The target is a DUF1330 domain-containing protein from Actinomycetes.

Target sequence: MQVSRANVVAMAMSLCCLLWARPGQEEALIAYEDRVLALVAEHGGRVLQRARTDGSGDQPLEIQLLTFDSQEALDGYLGDPRRLALADERDRVVARTELMNVTLD

Starting nanobody (VHH), numbered sequentially along the chain: QWQLVESGGGLVQAGGSLRLSCTASGFTSGPYVMGWYRQTAGNEREWVAFIKNNGTTSYADSVKGRFTISRDNAKNTVYLQMNSLKPEDTAVYYCAAFPLRGLTEDNYWGQGTPVTVSS

Here is the predicted structure of the unmutated complex.
């Protein structure tokens, strides 16, 4: 990819995040996400929607639609020391995460 | 598979210094954040310091001014210079890596390197 962040306006992005809880950790995952998603706005992001399934079968427990002003903003959120300080808890409650770029119509 | 190998732990007197290192391998590109946690028996891991691939650092309040994290991106290695060590710094120190721009948000942990600070 030829595009350089030094030479262009930062590109906004929309994301879909899918989260699977470890068995028995569904409430703990929701509480963990409550805490880390509270940091999103500090990084030029927004939580547009959180949706929850019943978690049956291979379904994720939670689906999130997020926007960030740029890749740098998303990286800032993911690398926020307050979020990373909870990494041990995250490993205990989150079984799987999928993060996708999406287009919102 | 990502692998993290810590080294540099040991026994040191209070007021002394140690330098920990951690080398990451198995990445197709270097992780965005590397850092250190520490753990005492019966407790959860406590974060100590992080460093981003651009050199930005963050420290826990308990170690600010005494510990310095640094990174050699060419070697995928992070260092933790620990000065003015206190008995309270006694713990197993774990390296961590957070690739952040991958398709998953997997966190990777080393096996740990013990540090004992005697009074």
């Amino acid at each position: 990819m030829q595009v350089s962040r030094a030479n262009v306006v930062a590109m906004a992005m929309s994301l879909c995040c899918l989260l699977w809880a470890r068995p028995g950790q569904e409430e703990a995952l929701i509480a963990y996400e409550d805490r880390v998603l509270a940091l999103v706005a500090e990084h030029g992001g927004r939580v547009l929607q959180r949706a929850r399934t019943d978690g049956s079968g291979d379904q994720p427990l939670e689906i999130q639609l997020l926007t960030f002003d740029s890749q740098e903003a998303l990286d800032g959120y993911l690398g926020d020391p307050r979020r990373l300080a909870l990494a041990d808890e995250r490993d205990r409650v989150v079984a799987r995460t999928e993060l996708m770029n999406v287009t919102l119509d | 598979q990502w692998q993290l190998v810590e080294s540099g732990g040991g026994l040191v007197q209070a007021g002394g210094s140690l330098r920990l290192s951690c080398t990451a391998s198995g990445f197709t590109s270097g992780p965005y954040v590397m850092g250190w946690y520490r753990q005492t028996a019966g407790n959860e891991r406590e974060w100590v310091a992080f460093i981003k691939n651009n050199g930005t650092t963050s420290y826990a309040d308990s170690v600010k001014g005494r510990f310095t994290i640094s990174r050699d991106n060419a070697k995928n290695t992070v260092y933790l210079q620990m000065n003015s060590l206190k008995p309270e710094d006694t713990a197993v120190y774990y390296c961590a890596a957070f690739p952040l721009r991958g398709l998953t948000e997997d966190n990777y942990w080393g096996q740990g390197t013990p540090v004992t600070v005697s009074s």

All structures and binding effects described here are computed predictions, and none has been measured.

## Variant 1: Lys52Leu

Lys52, in the binder's CDR2, only grazes target Gly76 and Gly79. With leucine in its place, the nanobody is predicted to bind far worse than the starting design. No reliable pose emerges, and the light original contacts do not explain so large a loss. Possibly this edge of the interface needs a flexible side chain that is comfortable in water.

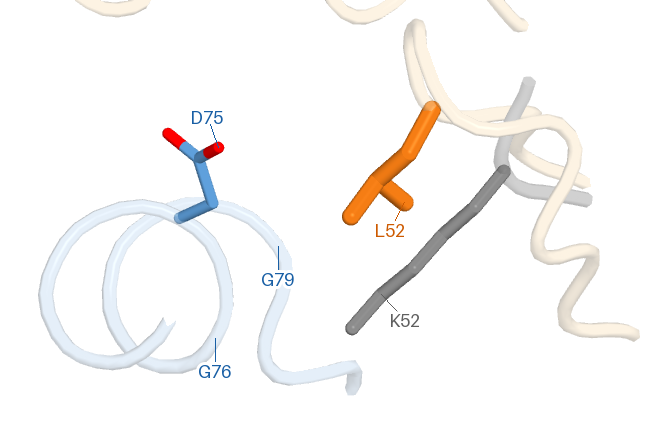
Lys52Leu near target Asp75, Gly76 and Gly79, with the old side chain gray, the new one orange and target residues blue. These views use one predicted model apiece and draw its polar contacts as dashes; the discussion ignores those that don't recur across predictions.

## Variant 2: Phe98Asn

Phe98 in CDR3 rests against Leu84 and Ala87 on a target helix. Replacing it with asparagine makes predicted affinity decrease sharply. The variant cannot be placed on the target with confidence. A likely reason is that an amide needs hydrogen-bond partners, which these nonpolar side chains cannot supply.

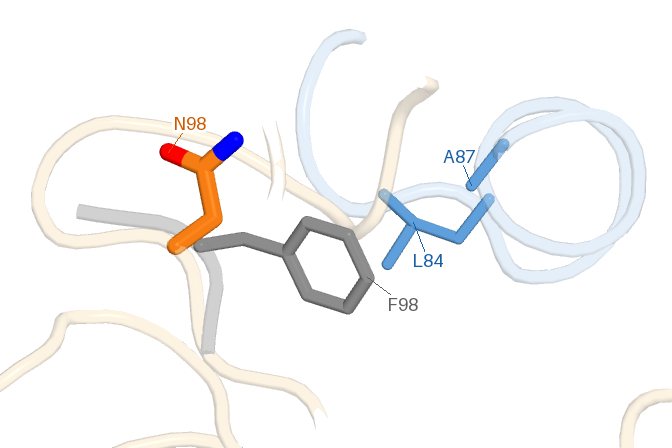
Phe98Asn, overlaid on the earlier design's pose, with target Leu84 and Ala87.

## Variant 3: Ser58Ile

Isoleucine replaces CDR2 Ser58, which lies against target Pro81. The replacement is predicted to be harmless, and the starting design remains the current lead. Ile58 touches the same proline, while binder Arg45 gains a backbone hydrogen bond to target Asp88 and a salt bridge with Asp91. The proline contact seems to accept either a small polar or a larger nonpolar partner.

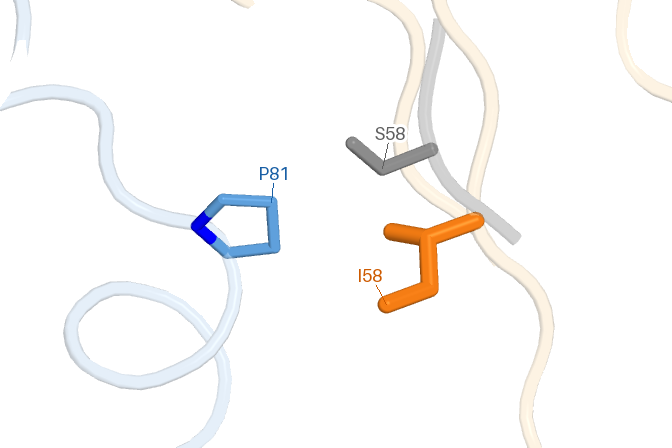
Ser58Ile beside target Pro81.

## Variant 4: Phe98Gln

Here binder Phe98, the partner of target Leu84 and Ala87, becomes glutamine. This variant underperforms the current lead in silico, and its binding mode is uncertain. Glutamine reaches farther than asparagine but still brings a polar amide to a hydrophobic patch, which is probably the shared problem.

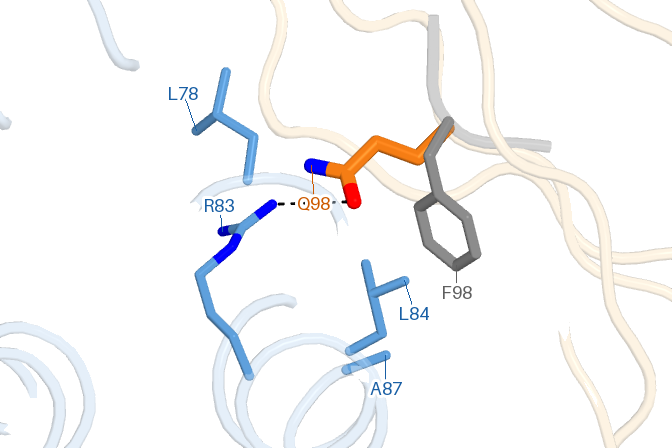
Phe98Gln with target Leu78, Arg83, Leu84 and Ala87.

## Variant 5: Leu100Thr

Leu100 in CDR3 makes a hydrophobic contact with target Leu78. Threonine at this position is predicted to impair binding. With no dependable pose, the cause is a guess: its hydroxyl may suit the nonpolar neighbour poorly, or its branching close to the backbone may disturb the loop.

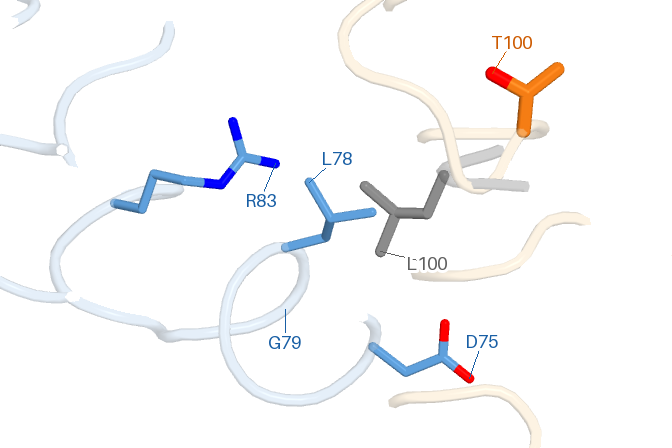
Leu100Thr with target Asp75, Leu78, Gly79 and Arg83.

## Variant 6: Leu100Ala

The same binder leucine, next to target Leu78, is cut back to alanine. Predicted affinity is about unchanged, and the lead keeps its leucine. Ala100 has no lasting target contact and binder Arg101 loses its salt bridge to target Asp75, but binder Leu103 now meets target Leu99, which may compensate. Since the leucine is dispensable, threonine's penalty probably comes from what threonine introduces.

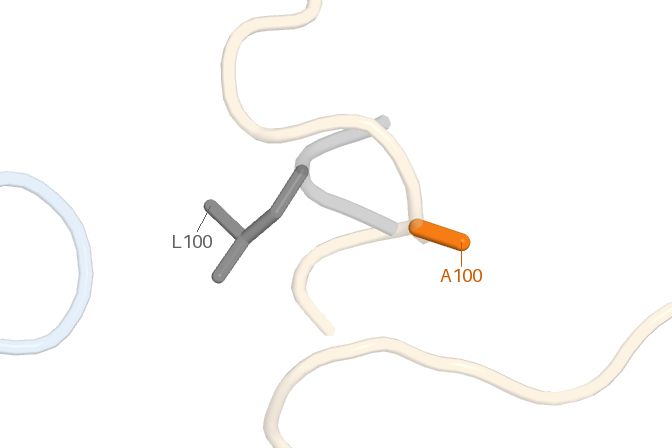
Leu100Ala, with the old binder overlaid on the new pose and no target residue near enough to draw.

## Variant 7: Pro99Leu

Pro99 in CDR3 has no consistent contact with the target. The leucine variant performs about like the current lead in silico and is not kept. The new side chain finds no steady partner either. Binder Leu103 gains contact with target Leu99 and Met100, and binder Glu44 is no longer near the like-charged target Asp88, but binder Arg101 loses its salt bridge to target Asp75. These shifts may roughly cancel.

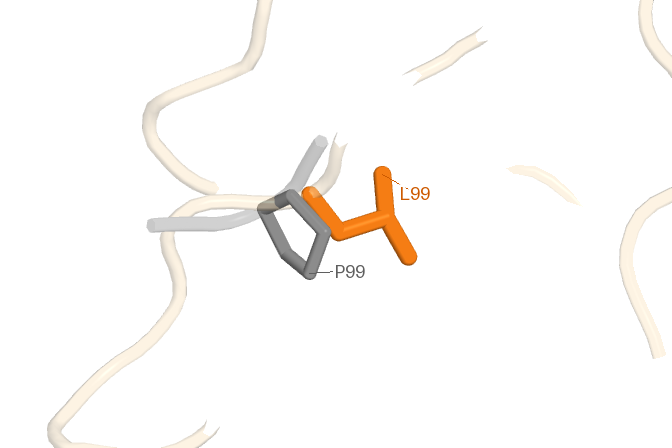
Pro99Leu, with no target residue close enough to show.

## Variant 8: Val33Leu

Val33 in CDR1, which brushes target Gly79 and Leu84, is lengthened to leucine. The result is predicted to bind worse and yields no trustworthy pose. Both residues are hydrophobic, so shape is the likelier cause: a light contact does not necessarily mean there is room for more side chain.

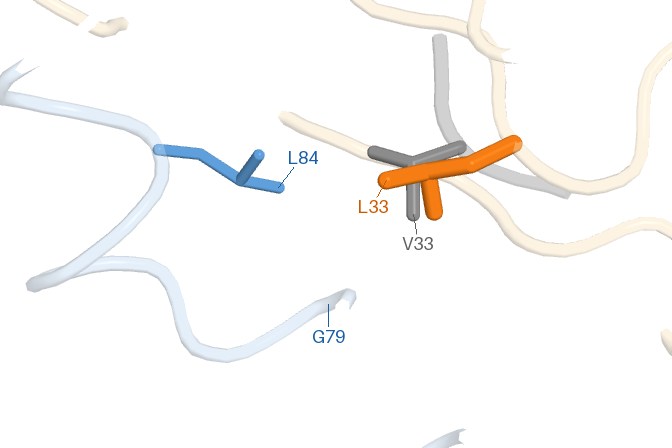
Val33Leu near target Gly79 and Leu84.

## Variant 9: Thr104Tyr

Tyrosine replaces CDR3 Thr104, which only just reaches Thr97 on a target strand. The predicted effect is neutral, so threonine stays. Tyr104 lies against target Glu98 and hydrogen-bonds to it. Such a bond may gain little because both groups give up bonds to water to form it.

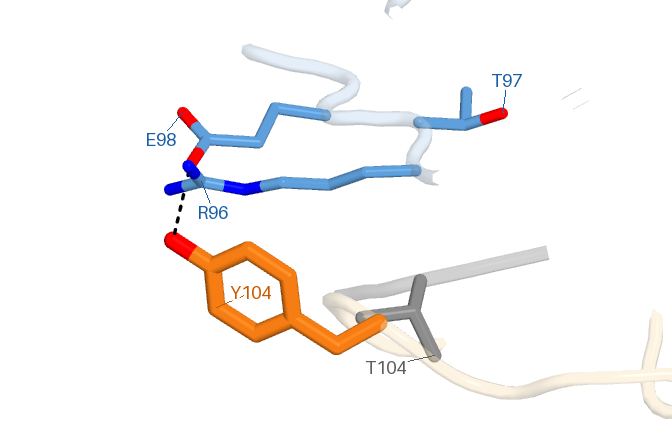
Thr104Tyr alongside target Arg96, Thr97 and Glu98.

## Variant 10: Asn107Phe

Asn107 in CDR3 has only glancing contact with target Ala87, Arg90 and Asp91. With phenylalanine here, predicted affinity increases, and this variant becomes the current lead.

Phe107 sits against target Leu84 and Ala87, the patch that binder Phe98 touches in the starting design. Elsewhere in the loop, Leu103 gains contact with target Met100, and Glu105 meets target Leu78 while also approaching the like-charged target Glu33. Covering nonpolar helix surface with an aromatic ring is the likely source of the gain, though the other loop contacts may contribute.

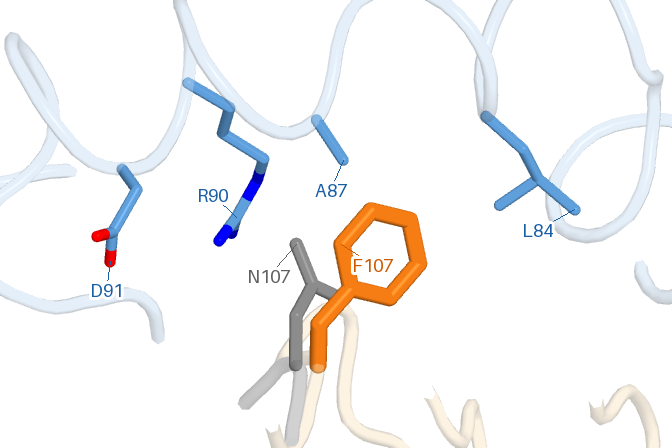
Asn107Phe with target Leu84, Ala87, Arg90 and Asp91.

## Variant 11: Thr104Arg

In the lead carrying Phe107, binder Thr104 skims target Leu78. Replacing it with arginine is predicted to be harmful. Arg104 settles on no target residue, and binder Glu105 is no longer near target Glu33. That should, if anything, ease repulsion, so the contacts do not explain the loss.

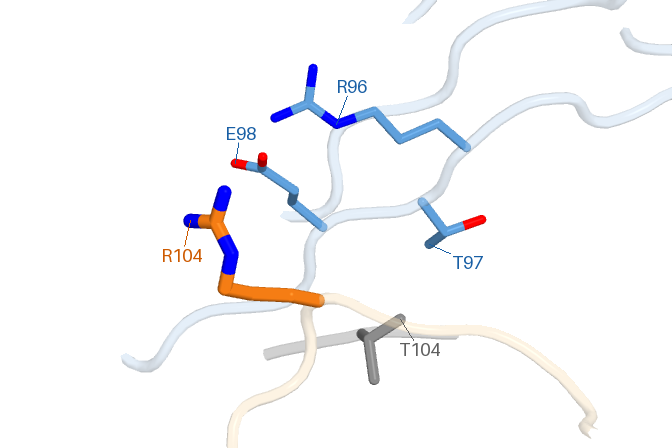
Thr104Arg near target Arg96, Thr97 and Glu98, with the old binder overlaid on the new pose.

## Variant 12: Arg101Gly

Glycine replaces CDR3 Arg101, which touches target Gln71 and pairs with Asp75 in the starting design but has no stable partner in the current lead. The variant is predicted to bind far better and takes over as the lead, carrying both Gly101 and Phe107.

Gly101 makes a backbone hydrogen bond to target Asp75, and binder Gly102 makes one to target Gln71. Binder Leu100 gains contact with target Gly79, while binder Tyr32 loses its contact with Asp75. Glycine has no side chain and allows unusual backbone angles, so it probably lets the loop lie close enough to the helix to bond through its main chain.

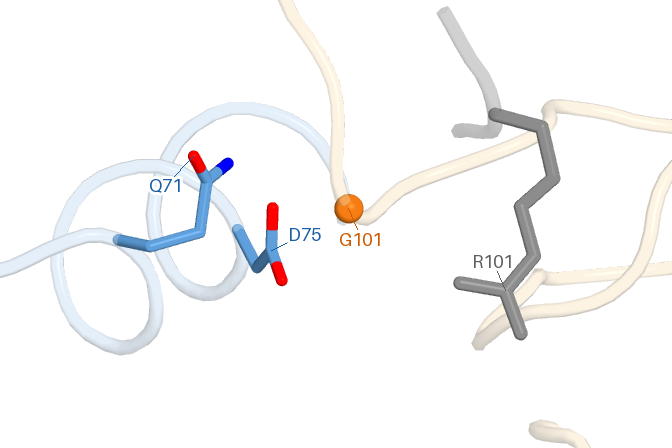
Arg101Gly with target Gln71 and Asp75, the old binder overlaid on the new pose.

## Variant 13: Gly101Glu

Binder Gly101, whose backbone bonds to target Asp75, becomes glutamate. Predicted affinity decreases steeply. Glu101 holds no steady contact, binder Gly102 loses its bond to target Gln71, and binder Leu100 leaves target Gly79, while binder Tyr32 returns to Asp75. Charge repulsion from that aspartate may contribute, but arginine also fares much worse than glycine, which points to size or backbone freedom as the main issue.

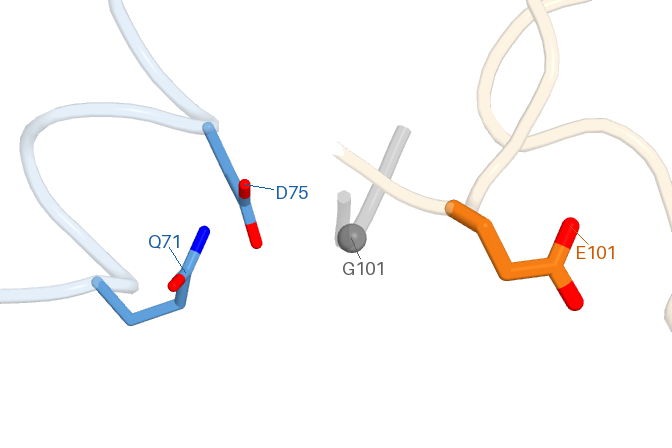
Gly101Glu near target Gln71 and Asp75.

## Variant 14: Phe50Asn

Phe50 in CDR2 covers target Pro81, Leu84 and Ala85 in the current lead. Asparagine here is predicted to be harmless, with no advantage to carry forward. Asn50 just grazes Pro81. Binder Tyr37 now leans on target Pro81 and Leu84, giving up its Ala87 contact and its hydrogen bond to the Leu84 backbone. Binder Gln39 gains a hydrogen bond to target Asp88, and binder Val33 loses contact with Leu84. The framework tyrosine appears to stand in for the missing ring.

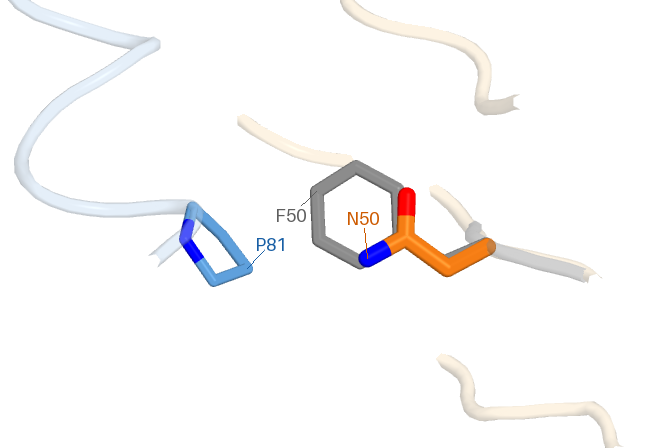
Phe50Asn beside target Pro81, with the old binder overlaid on the new pose.

## Variant 15: Phe98Ala

Binder Phe98, now against target Leu78 and Leu84, is reduced to alanine. Predicted binding hardly changes, and the lead stays as it is. Ala98 makes only faint contact with Leu84. A small nonpolar residue may be easier to accommodate than an amide, or binder Phe107 may now cover the patch well enough. The amides were tried in a different background, so these explanations cannot be separated.

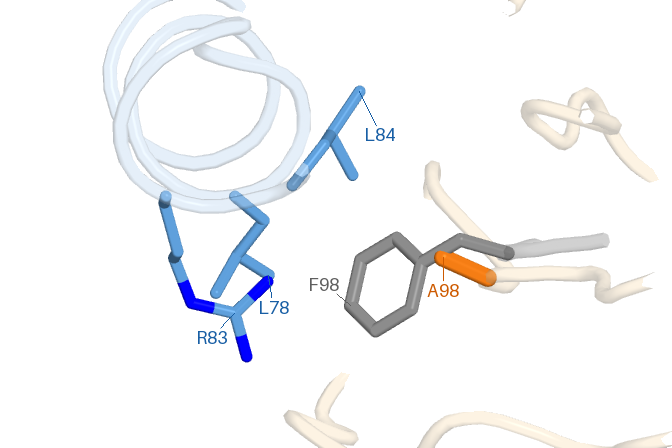
Phe98Ala with target Leu78, Arg83 and Leu84.

## Variant 16: Leu103Phe

Leu103 in CDR3 lies on target strand residues Leu99 and Met100. The phenylalanine variant underperforms in silico. Its ring reaches target Met13, Leu15, Leu74, Leu99 and Asn101, but the Met100 contact is gone and binder Leu100 no longer touches target Gly79. Fitting the larger ring may pull the loop from its preferred position on the helix, outweighing the broader contact.

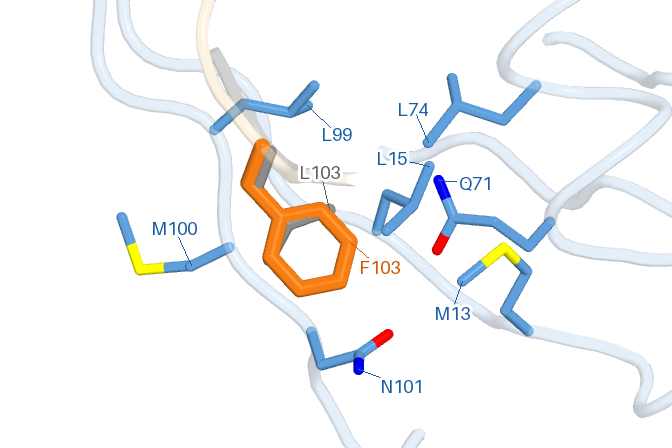
Leu103Phe among target Met13, Leu15, Leu74, Leu99, Met100 and Asn101.

## The final design and what the target favors

The best design combines Arg101Gly and Asn107Phe. It is predicted to bind far better than the start, with moderate confidence in the modelled interface.

Final sequence: QWQLVESGGGLVQAGGSLRLSCTASGFTSGPYVMGWYRQTAGNEREWVAFIKNNGTTSYADSVKGRFTISRDNAKNTVYLQMNSLKPEDTAVYYCAAFPLGGLTEDFYWGQGTPVTVSS

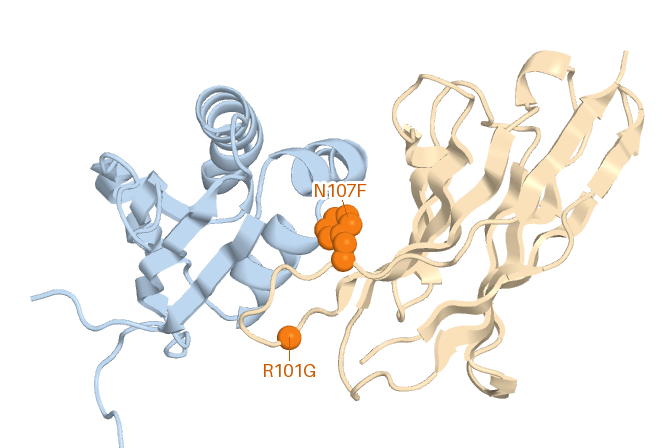
The final complex, with the target pale blue, the binder pale orange and the side chains that differ from the start as orange spheres.

The predictions favor a binder that covers the target's nonpolar helical surface at Leu78, Pro81, Leu84, Ala85 and Ala87. Phenylalanine at binder position 107 suits this surface, alongside Val33, Tyr37, Trp47, Phe50, Phe98 and Trp109. In CDR3, they favor glycine at 101, with the loop backbone bonding to target Asp75 and Gln71, and leucine over phenylalanine at 103 against the target strand.

Modelled salt bridges surround this core: binder Glu44 with target Arg92, binder Arg45 with target Asp88 and Asp91, and binder Glu105 with target Arg83 and Arg90. No variant replaces those binder residues, so their importance is untested.

Binder positions 50, 58 and 99 each tolerate the replacement tried, as does 104 with tyrosine. Alanine is accepted at 100 in the starting design and at 98 in the final one. The predictions argue against leucine at 33 or 52, amides at 98, threonine at 100, long charged side chains at 101 and arginine at 104. Overall, they favor a CDR3 that fits closely against the helices over one that simply touches more of the target.